Minibinder edits against a viral outer membrane protein

The target is a viral outer membrane protein.

Target sequence: MVFSKHYENDEMNEKHPAIGVEIDNFSIVYTSKNSINKPSVQLAYSDTFYTYGIFDIGYRVGFMTGYRYGTKYANNRWYNGVDLGAGIAPLAAIDISVDTPIPSVKFVTSVTPVVTMFGLKIELW

Starting binder sequence: LPFSFRERGREGGGSYLYIYMPKEEFSKILSKFIDENFLKSILDIAIEAAKDPNLSDEERFFIGFIIAFLIQLLSLIEEEKEKEN

Co-folded model of the target and the binder:
């Protein structure tokens, strides 16, 4: 899995610092550099569907921008993945979180078919 | 505290901030706040729980995800400890 070493995708950006907010079941996440080094916004419906002790499992489904077919992202490399039009790609992720000793803070991992993202999930209200 | 029950629907109504970071920064923070032996103990409990014949197929499937996640977290912590030695 991985910051993944796909045979032909080893030049994709694997560092995705990002910031987002979720209110109720809707989330928006922004990154300045996605897997092909373009700005990206993710819009998703999200929900937690299973809790076991200190772990939560949830999902996000929606759309993400910045994945225009044919975009050059490295020397002799062009994006040939999914593009539903205007660089919009479908988003599907599984979120797994674990509680930290700080009550409002959880570690979260978001797993998609192309990238795994790591971060903090911080309860606001 | 490690295994507290929470009802499913409660998490879906919250408001959250997400801060994603590179794996290397995440591993440093994770290893500082989470003890490796604690996670190993939780992993052992999760593996044993997955063997419970009274679990629904759905519950067994989701415990499997948690086991895989724990293995990933332990791998990150072990890599970070090797760097510090």
């Amino acid at each position: 899995m991985v910051f993944s070493k796909h045979y032909e995708n080893d030049e994709m950006n694997e560092k995705h610092p990002a910031i987002g907010v979720e209110i109720d079941n809707f989330s928006i996440v922004y990154t300045s550099k996605n897997s092909i080094n373009k700005p990206s916004v993710q819009l998703a419906y999200s929900d937690t569907f299973y809790t076991y002790g200190i772990f939560d499992i949830g999902y996000r489904v929606g759309f993400m921008t910045g994945y225009r077919y044919g975009t050059k992202y490295a020397n002799n490399r062009w994006y040939n993945g999914v593009d539903l039009g205007a660089g919009i790609a479908p988003l599907a992720a599984i979120d797994i979180s674990v509680d930290t000793p700080i009550p409002s803070v959880k570690f979260v991992t978001s797993v998609t078919p192309v990238v795994t993202m790591f971060g903090l999930k911080i309860e606001l209200w | 505290l490690p295994f507290s029950f929470r009802e499913r629907g409660r998490e879906g109504g919250g408001s959250y901030l997400y801060i994603y970071m590179p794996k290397e920064e995440f591993s440093k923070i994770l290893s500082k706040f989470i003890d490796e032996n604690f996670l190993k103990s939780i992993l052992d409990i999760a593996i044993e729980a997955a063997k419970d014949p009274n679990l629904s197929d759905e519950e067994r499937f989701f415990i499997g995800f948690i086991i895989a996640f724990l293995i990933q977290l332990l791998s990150l912590i072990e890599e970070e400890k090797e760097k510090e030695n």

None of these binders was made or tested, and all structures and binding effects are predictions.

1. Y20D changed a binder strand residue that paired with the target's A18, lay against S110, M117 and F118, and hydrogen-bonded to R60 and S110. The edit was predicted to impair binding severely and was dropped. No reliable pose emerged, probably because a short, charged side chain cannot fill this largely hydrophobic site.

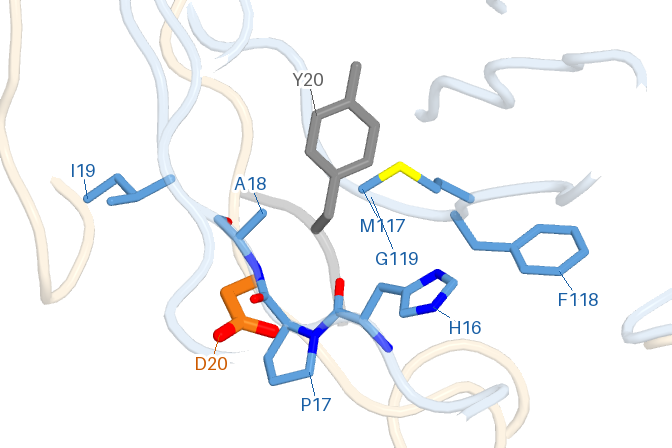
Y20D laid onto the earlier pose near target A18, M117 and F118, with the old side chain gray, the new one orange and target residues blue. Each close-up shows one of several predicted models, with close polar atoms joined by dashes; the text counts only contacts that most of the models share.

2. S15N and F62L came together. Binder S15 had a backbone hydrogen bond with target L124, and F62 rested on target F49, Y50 and I57. The variant was predicted to strengthen binding and became the running best. N15 kept the backbone bond, reached I23 and W125, and hydrogen-bonded to the D24 backbone, while L62 retained the ring's partners. The added contacts may explain the gain, but neither edit was isolated.

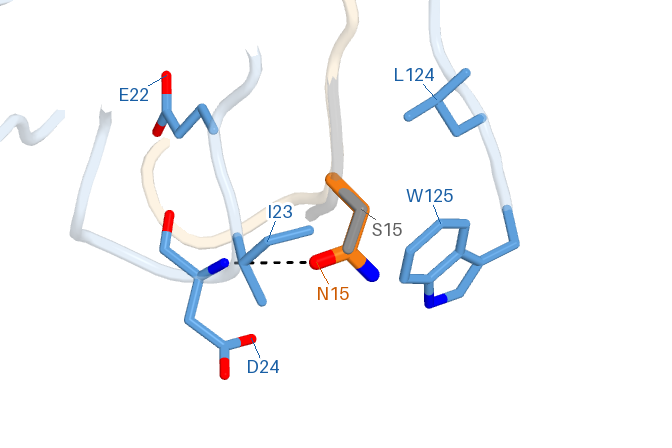
S15N beside target I23, D24, L124 and W125.

3. Y20F removed the binder hydroxyl that had bonded to target R60 and S110. Predicted binding was essentially unchanged, so tyrosine stayed. F20 lost those bonds but preserved the backbone pairing and ring contacts, and added target V29 and V108. The ring apparently mattered more than its hydroxyl.

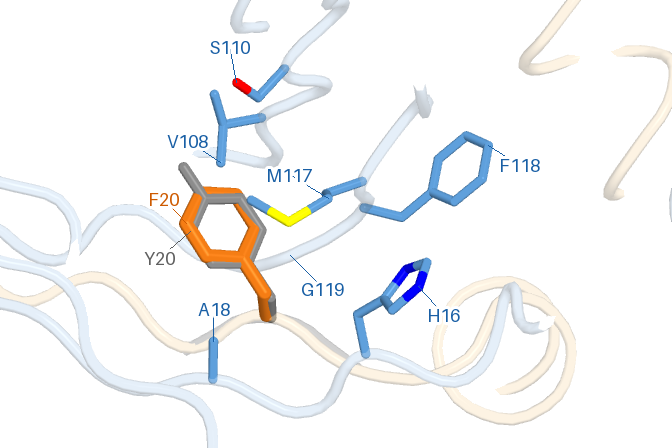
Y20F among target A18, V108, S110, M117 and F118.

4. A46T altered a residue in the binder's second helix that had no consistent target contact. It outperformed the running best in silico and was carried forward. T46 grazed target Y52. Its larger, branched side chain may have filled a little space there, though so light a contact is a thin explanation.

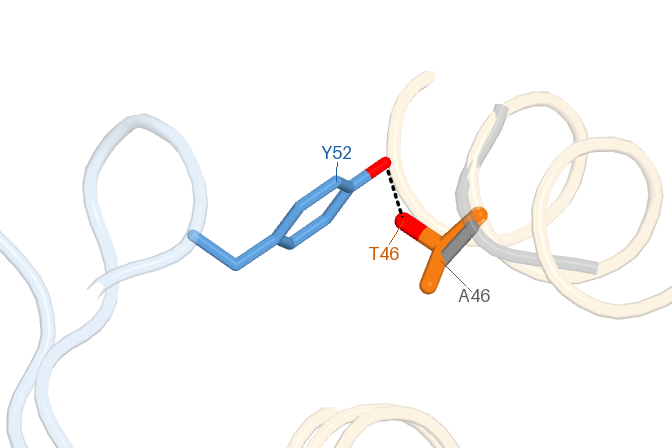
A46T next to target Y52.

5. A49Q lengthened a side chain on the same binder helix, where alanine just brushed target Y52. The variant did about as well in silico and was not kept. Q49 found no lasting partner, suggesting that the longer polar group had little to offer here.

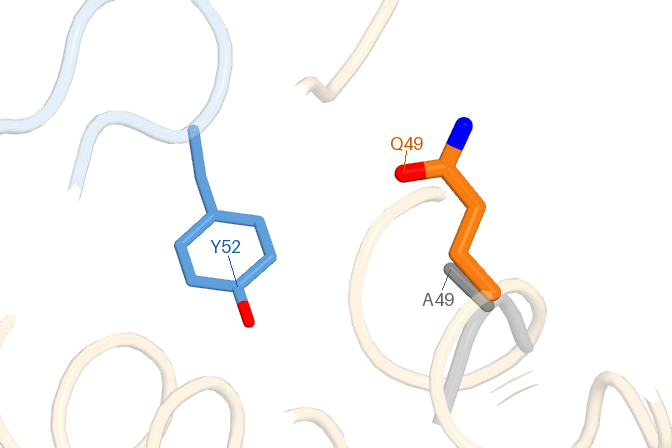
A49Q near target Y52.

6. R8K replaced a binder loop arginine that formed a salt bridge with target D56 and lay near the like-charged K106. Binding was predicted to stay much the same, and R8 remained. The lysine made no stable contact, so the salt bridge may have been worth little, or been offset by repulsion from K106.

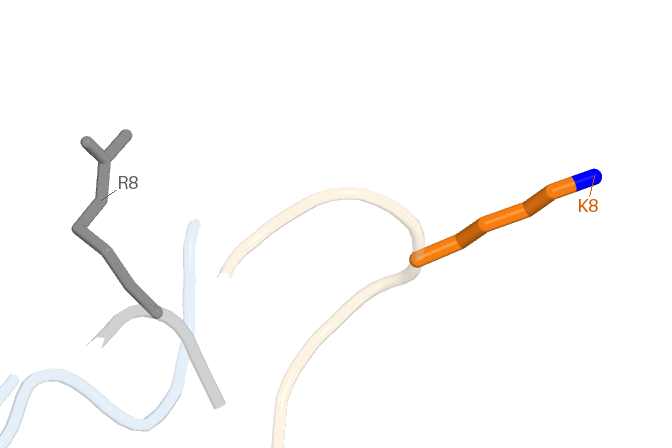
R8K with the old binder laid onto the new pose and no target residue close enough to draw.

7. L76I moved the branch point of a side chain in the binder's third helix that touched target F118. This was predicted to weaken binding and was discarded. I76 still met F118, so the contacts do not explain the loss. Isoleucine's branching near the backbone may have suited the helix or the local fit less well.

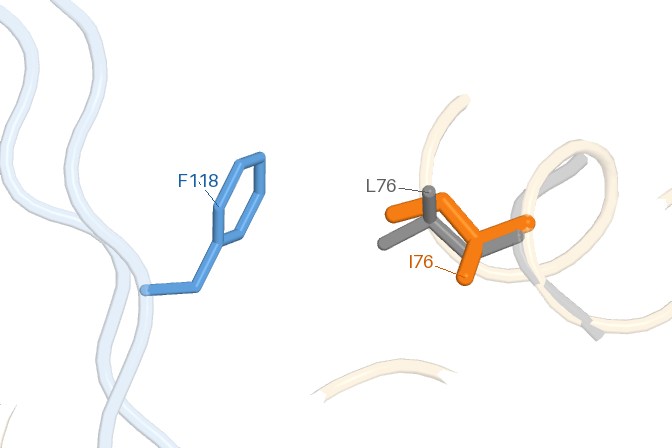
L76I against target F118.

8. F5L and L73P changed a binder loop residue without a regular target partner and a third-helix residue in faint contact with target V98. The pair underperformed by a wide margin in silico and was rejected. The complex could not be modelled with confidence. Proline, which lacks the amide hydrogen a helix needs, is the likelier cause, although it was not tried alone.

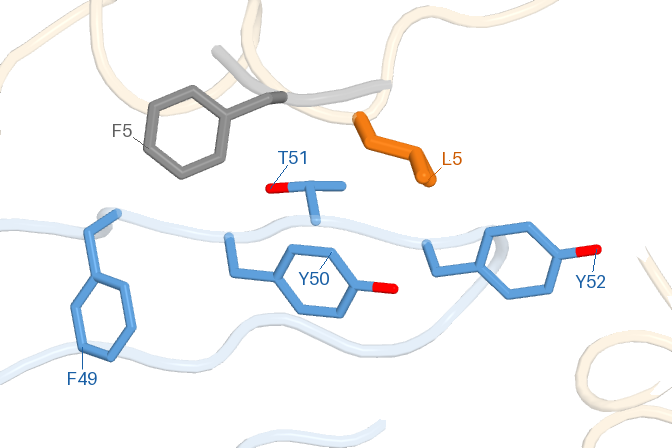
F5L near target F49, Y50, T51 and Y52.

9. F26K and L30Y both lay in the binder's first helix. F26 had covered target F107, F118 and G119, and L30 also leaned on F107. A large loss of binding was predicted, and neither edit was kept. There was no dependable pose. A charge on this hydrophobic patch, a bulkier ring beside it, or both could have disrupted the fit.

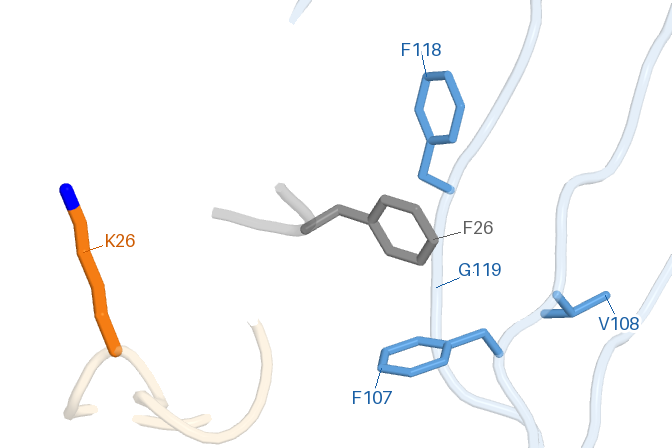
F26K laid onto the earlier pose by target F107, V108, F118 and G119.

10. R8P returned to the binder arginine that paired with target D56 and sat near K106. It made no appreciable difference in silico, and the running best stood. P8 had no persistent target contact. Since both lysine and proline were tolerated, the arginine appeared dispensable.

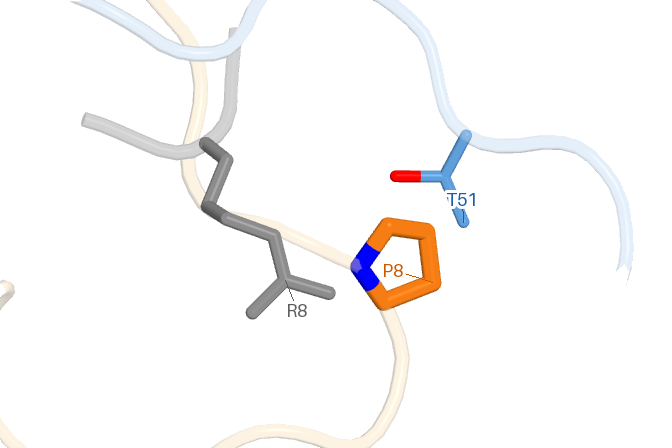
R8P near target T51, with the old binder laid onto the new pose.

11. I45R and T46A edited neighbours in the binder's second helix. I45 had no stable target contact, while T46 lightly touched target Y52. Together they were predicted to impair binding and were set aside. Neither new residue engaged the target, and binder F69 lost contact with target S97. Undoing the earlier threonine edit plausibly contributed, but the arginine may also have had a cost.

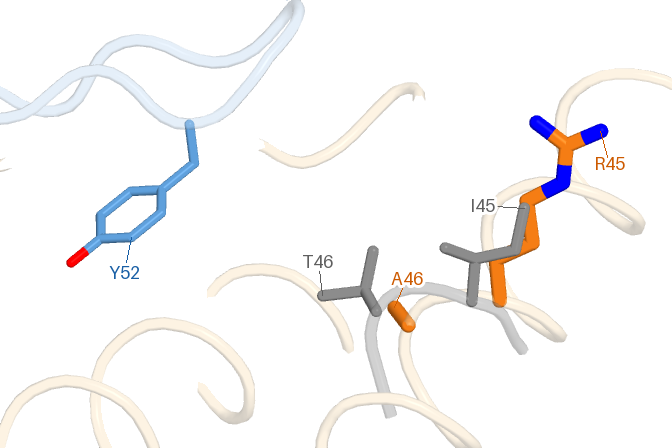
T46A and I45R near target Y52.

12. L17V and M21Y changed the binder's strand and the loop after it. L17 had contacted target I19, I122 and L124, and M21 had rested on L120. The variant underperformed in silico and was not adopted. Both positions kept their backbone bonds and Y21 still met L120, but V17 retained only L124 as a packing partner. Binder Y18 also lost its packing with target G20, and binder I66 with target Y50. Valine may have been too short, though Y21 could share the blame.

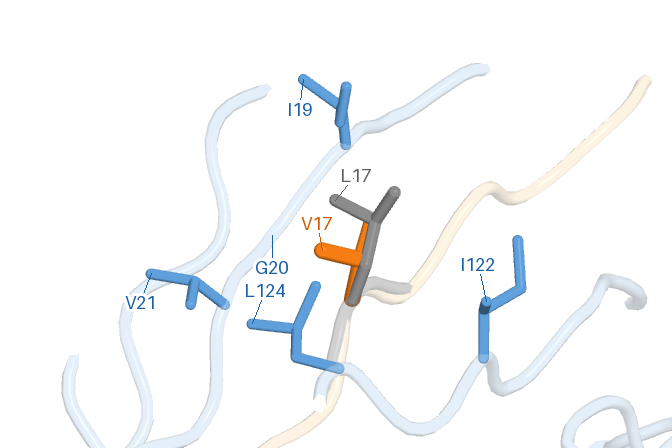
L17V among target I19, I122 and L124.

13. R6K and N15H affected binder loop residues. R6 had no fixed partner, whereas N15 touched target I23 and W125 and made a backbone bond with L124. Predicted binding held level, so the running best was retained. H15 preserved those contacts and added a hydrogen bond to W125, and K6 skimmed target T48 and F49. Binder R10 gained target N25 while binder Y16 lost target I122. These small shifts may have cancelled out.

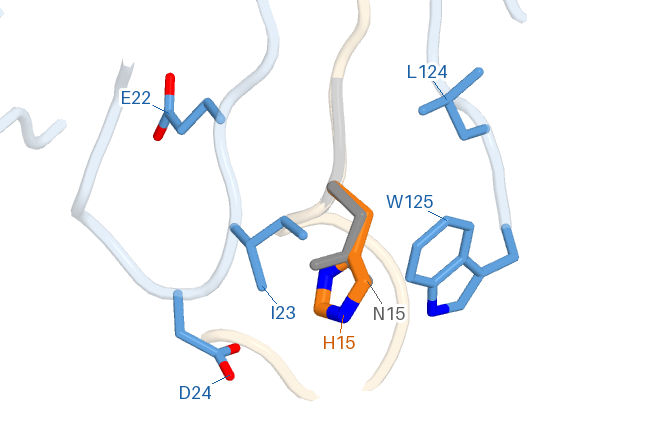
N15H beside target I23, D24, L124 and W125.

14. Y20F was tried again, now with I42Q. Binder Y20 lay among target A18, V29, S110, M117 and F118 and hydrogen-bonded to S110, while I42 touched target F55. The combination was predicted to improve binding and became the running best. F20 gave up the S110 bond and the V29 contact, Q42 lay against I54 instead of F55, and binder P22 gained target K15. Y20F alone had been neutral on an earlier design, which hints at a role for Q42 without establishing it.

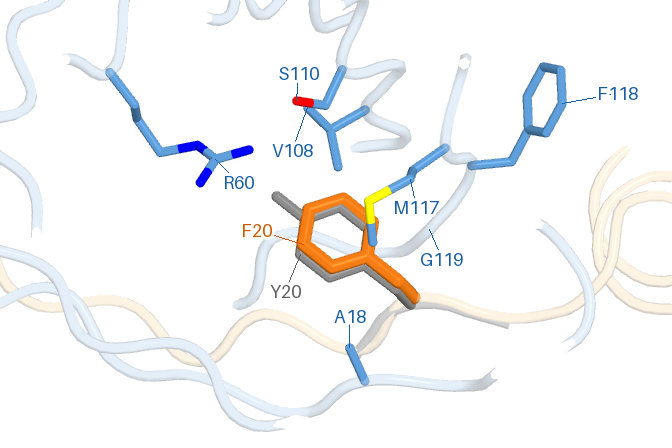
Y20F among target A18, R60, S110, M117 and F118.

15. L1Q and K23V changed the binder's first residue, which had no steady partner, and a first-helix lysine that touched target F118 and formed a salt bridge with E11. The variant matched the running best in silico and was not carried forward. Q1 remained unengaged. V23 still met F118, but the salt bridge and binder P22's contact with target K15 disappeared, suggesting that neither was essential.

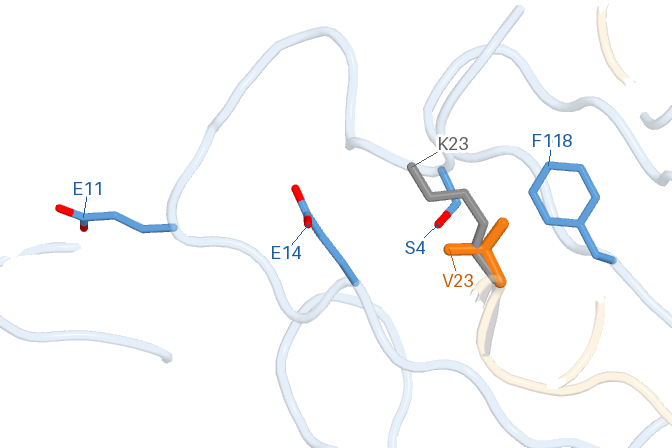
K23V near target E11, E14 and F118.

16. L1Q was next tried alone, at the binder terminus that had no sustained target contact. No real change in binding was predicted, and leucine stayed. Glutamine found no partner either, which implies that K23V had also been roughly neutral in the previous variant.

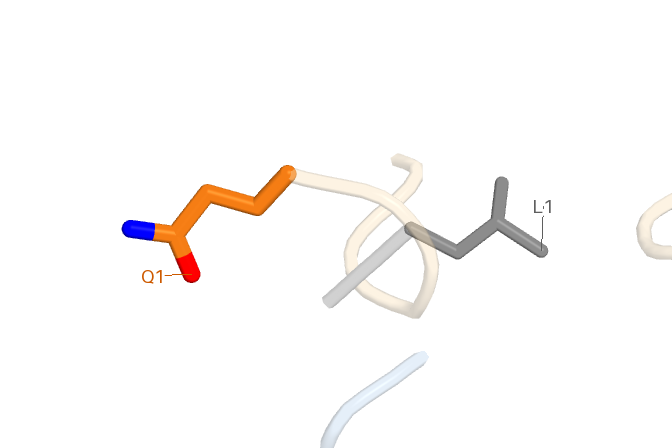
L1Q with the old binder laid onto the new pose and no target residue within drawing range.

17. F5G and F69L each removed a binder ring. F5 had no consistent target contact, while F69 spanned target F55, I96, S97, V98 and T109 from the third helix. The edits were predicted to weaken binding and were dropped. G5 stayed unengaged and binder R6 gained target T51, but L69 no longer reached S97 or V98. Reduced hydrophobic coverage is a likely reason, though added loop flexibility from glycine cannot be excluded.

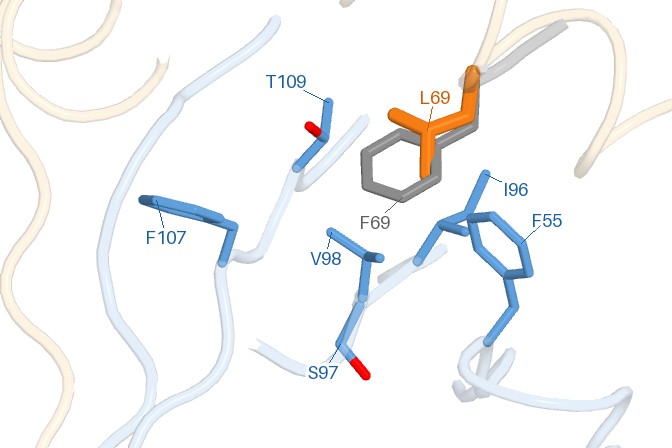
F69L among target F55, I96, S97, V98 and T109.

The best design overall was variant 14, carrying S15N, Y20F, I42Q, A46T and F62L. It was predicted to bind far better than the starting design, with a confidently modelled interface.

Final binder sequence: LPFSFRERGREGGGNYLYIFMPKEEFSKILSKFIDENFLKSQLDITIEAAKDPNLSDEERFLIGFIIAFLIQLLSLIEEEKEKEN

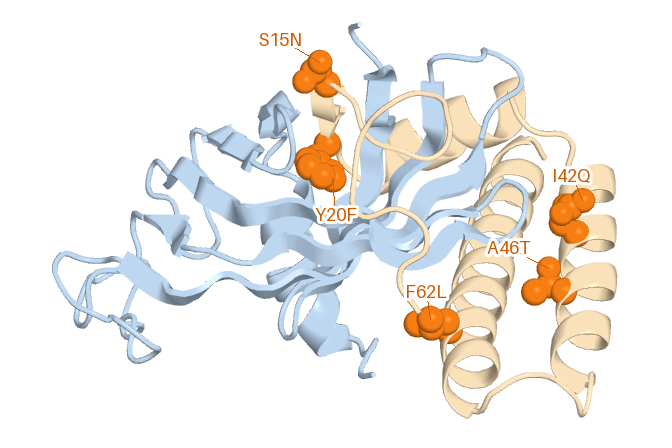
The final complex, with the target pale blue, the binder pale orange and side chains that differ from the start as orange spheres.

The predictions favor a binder whose residues 15 to 21 pair through the backbone with the target's strands at A18 to E22 and F118 to L124. Along this stretch they favor asparagine or histidine at 15, leucine at 17 with methionine at 21, and an aromatic ring at 20, where the hydroxyl is optional and aspartate should be avoided.

On the helices, the predictions favor hydrophobic coverage: binder F26 and L30 over target F107, L76 rather than isoleucine against target F118, and the large F69 ring across target F55, I96 and V98. Leucine serves at binder 62, beside target F49, Y50 and I57. Binder T46 is favored near target Y52, and Q42 fits beside target I54. The salt bridges from binder positions 8 and 23 appear optional. Shortening the hydrophobic side chains at 17 and 69, putting charge at 26 and placing proline in the third helix are best avoided, although each was seen only alongside another edit.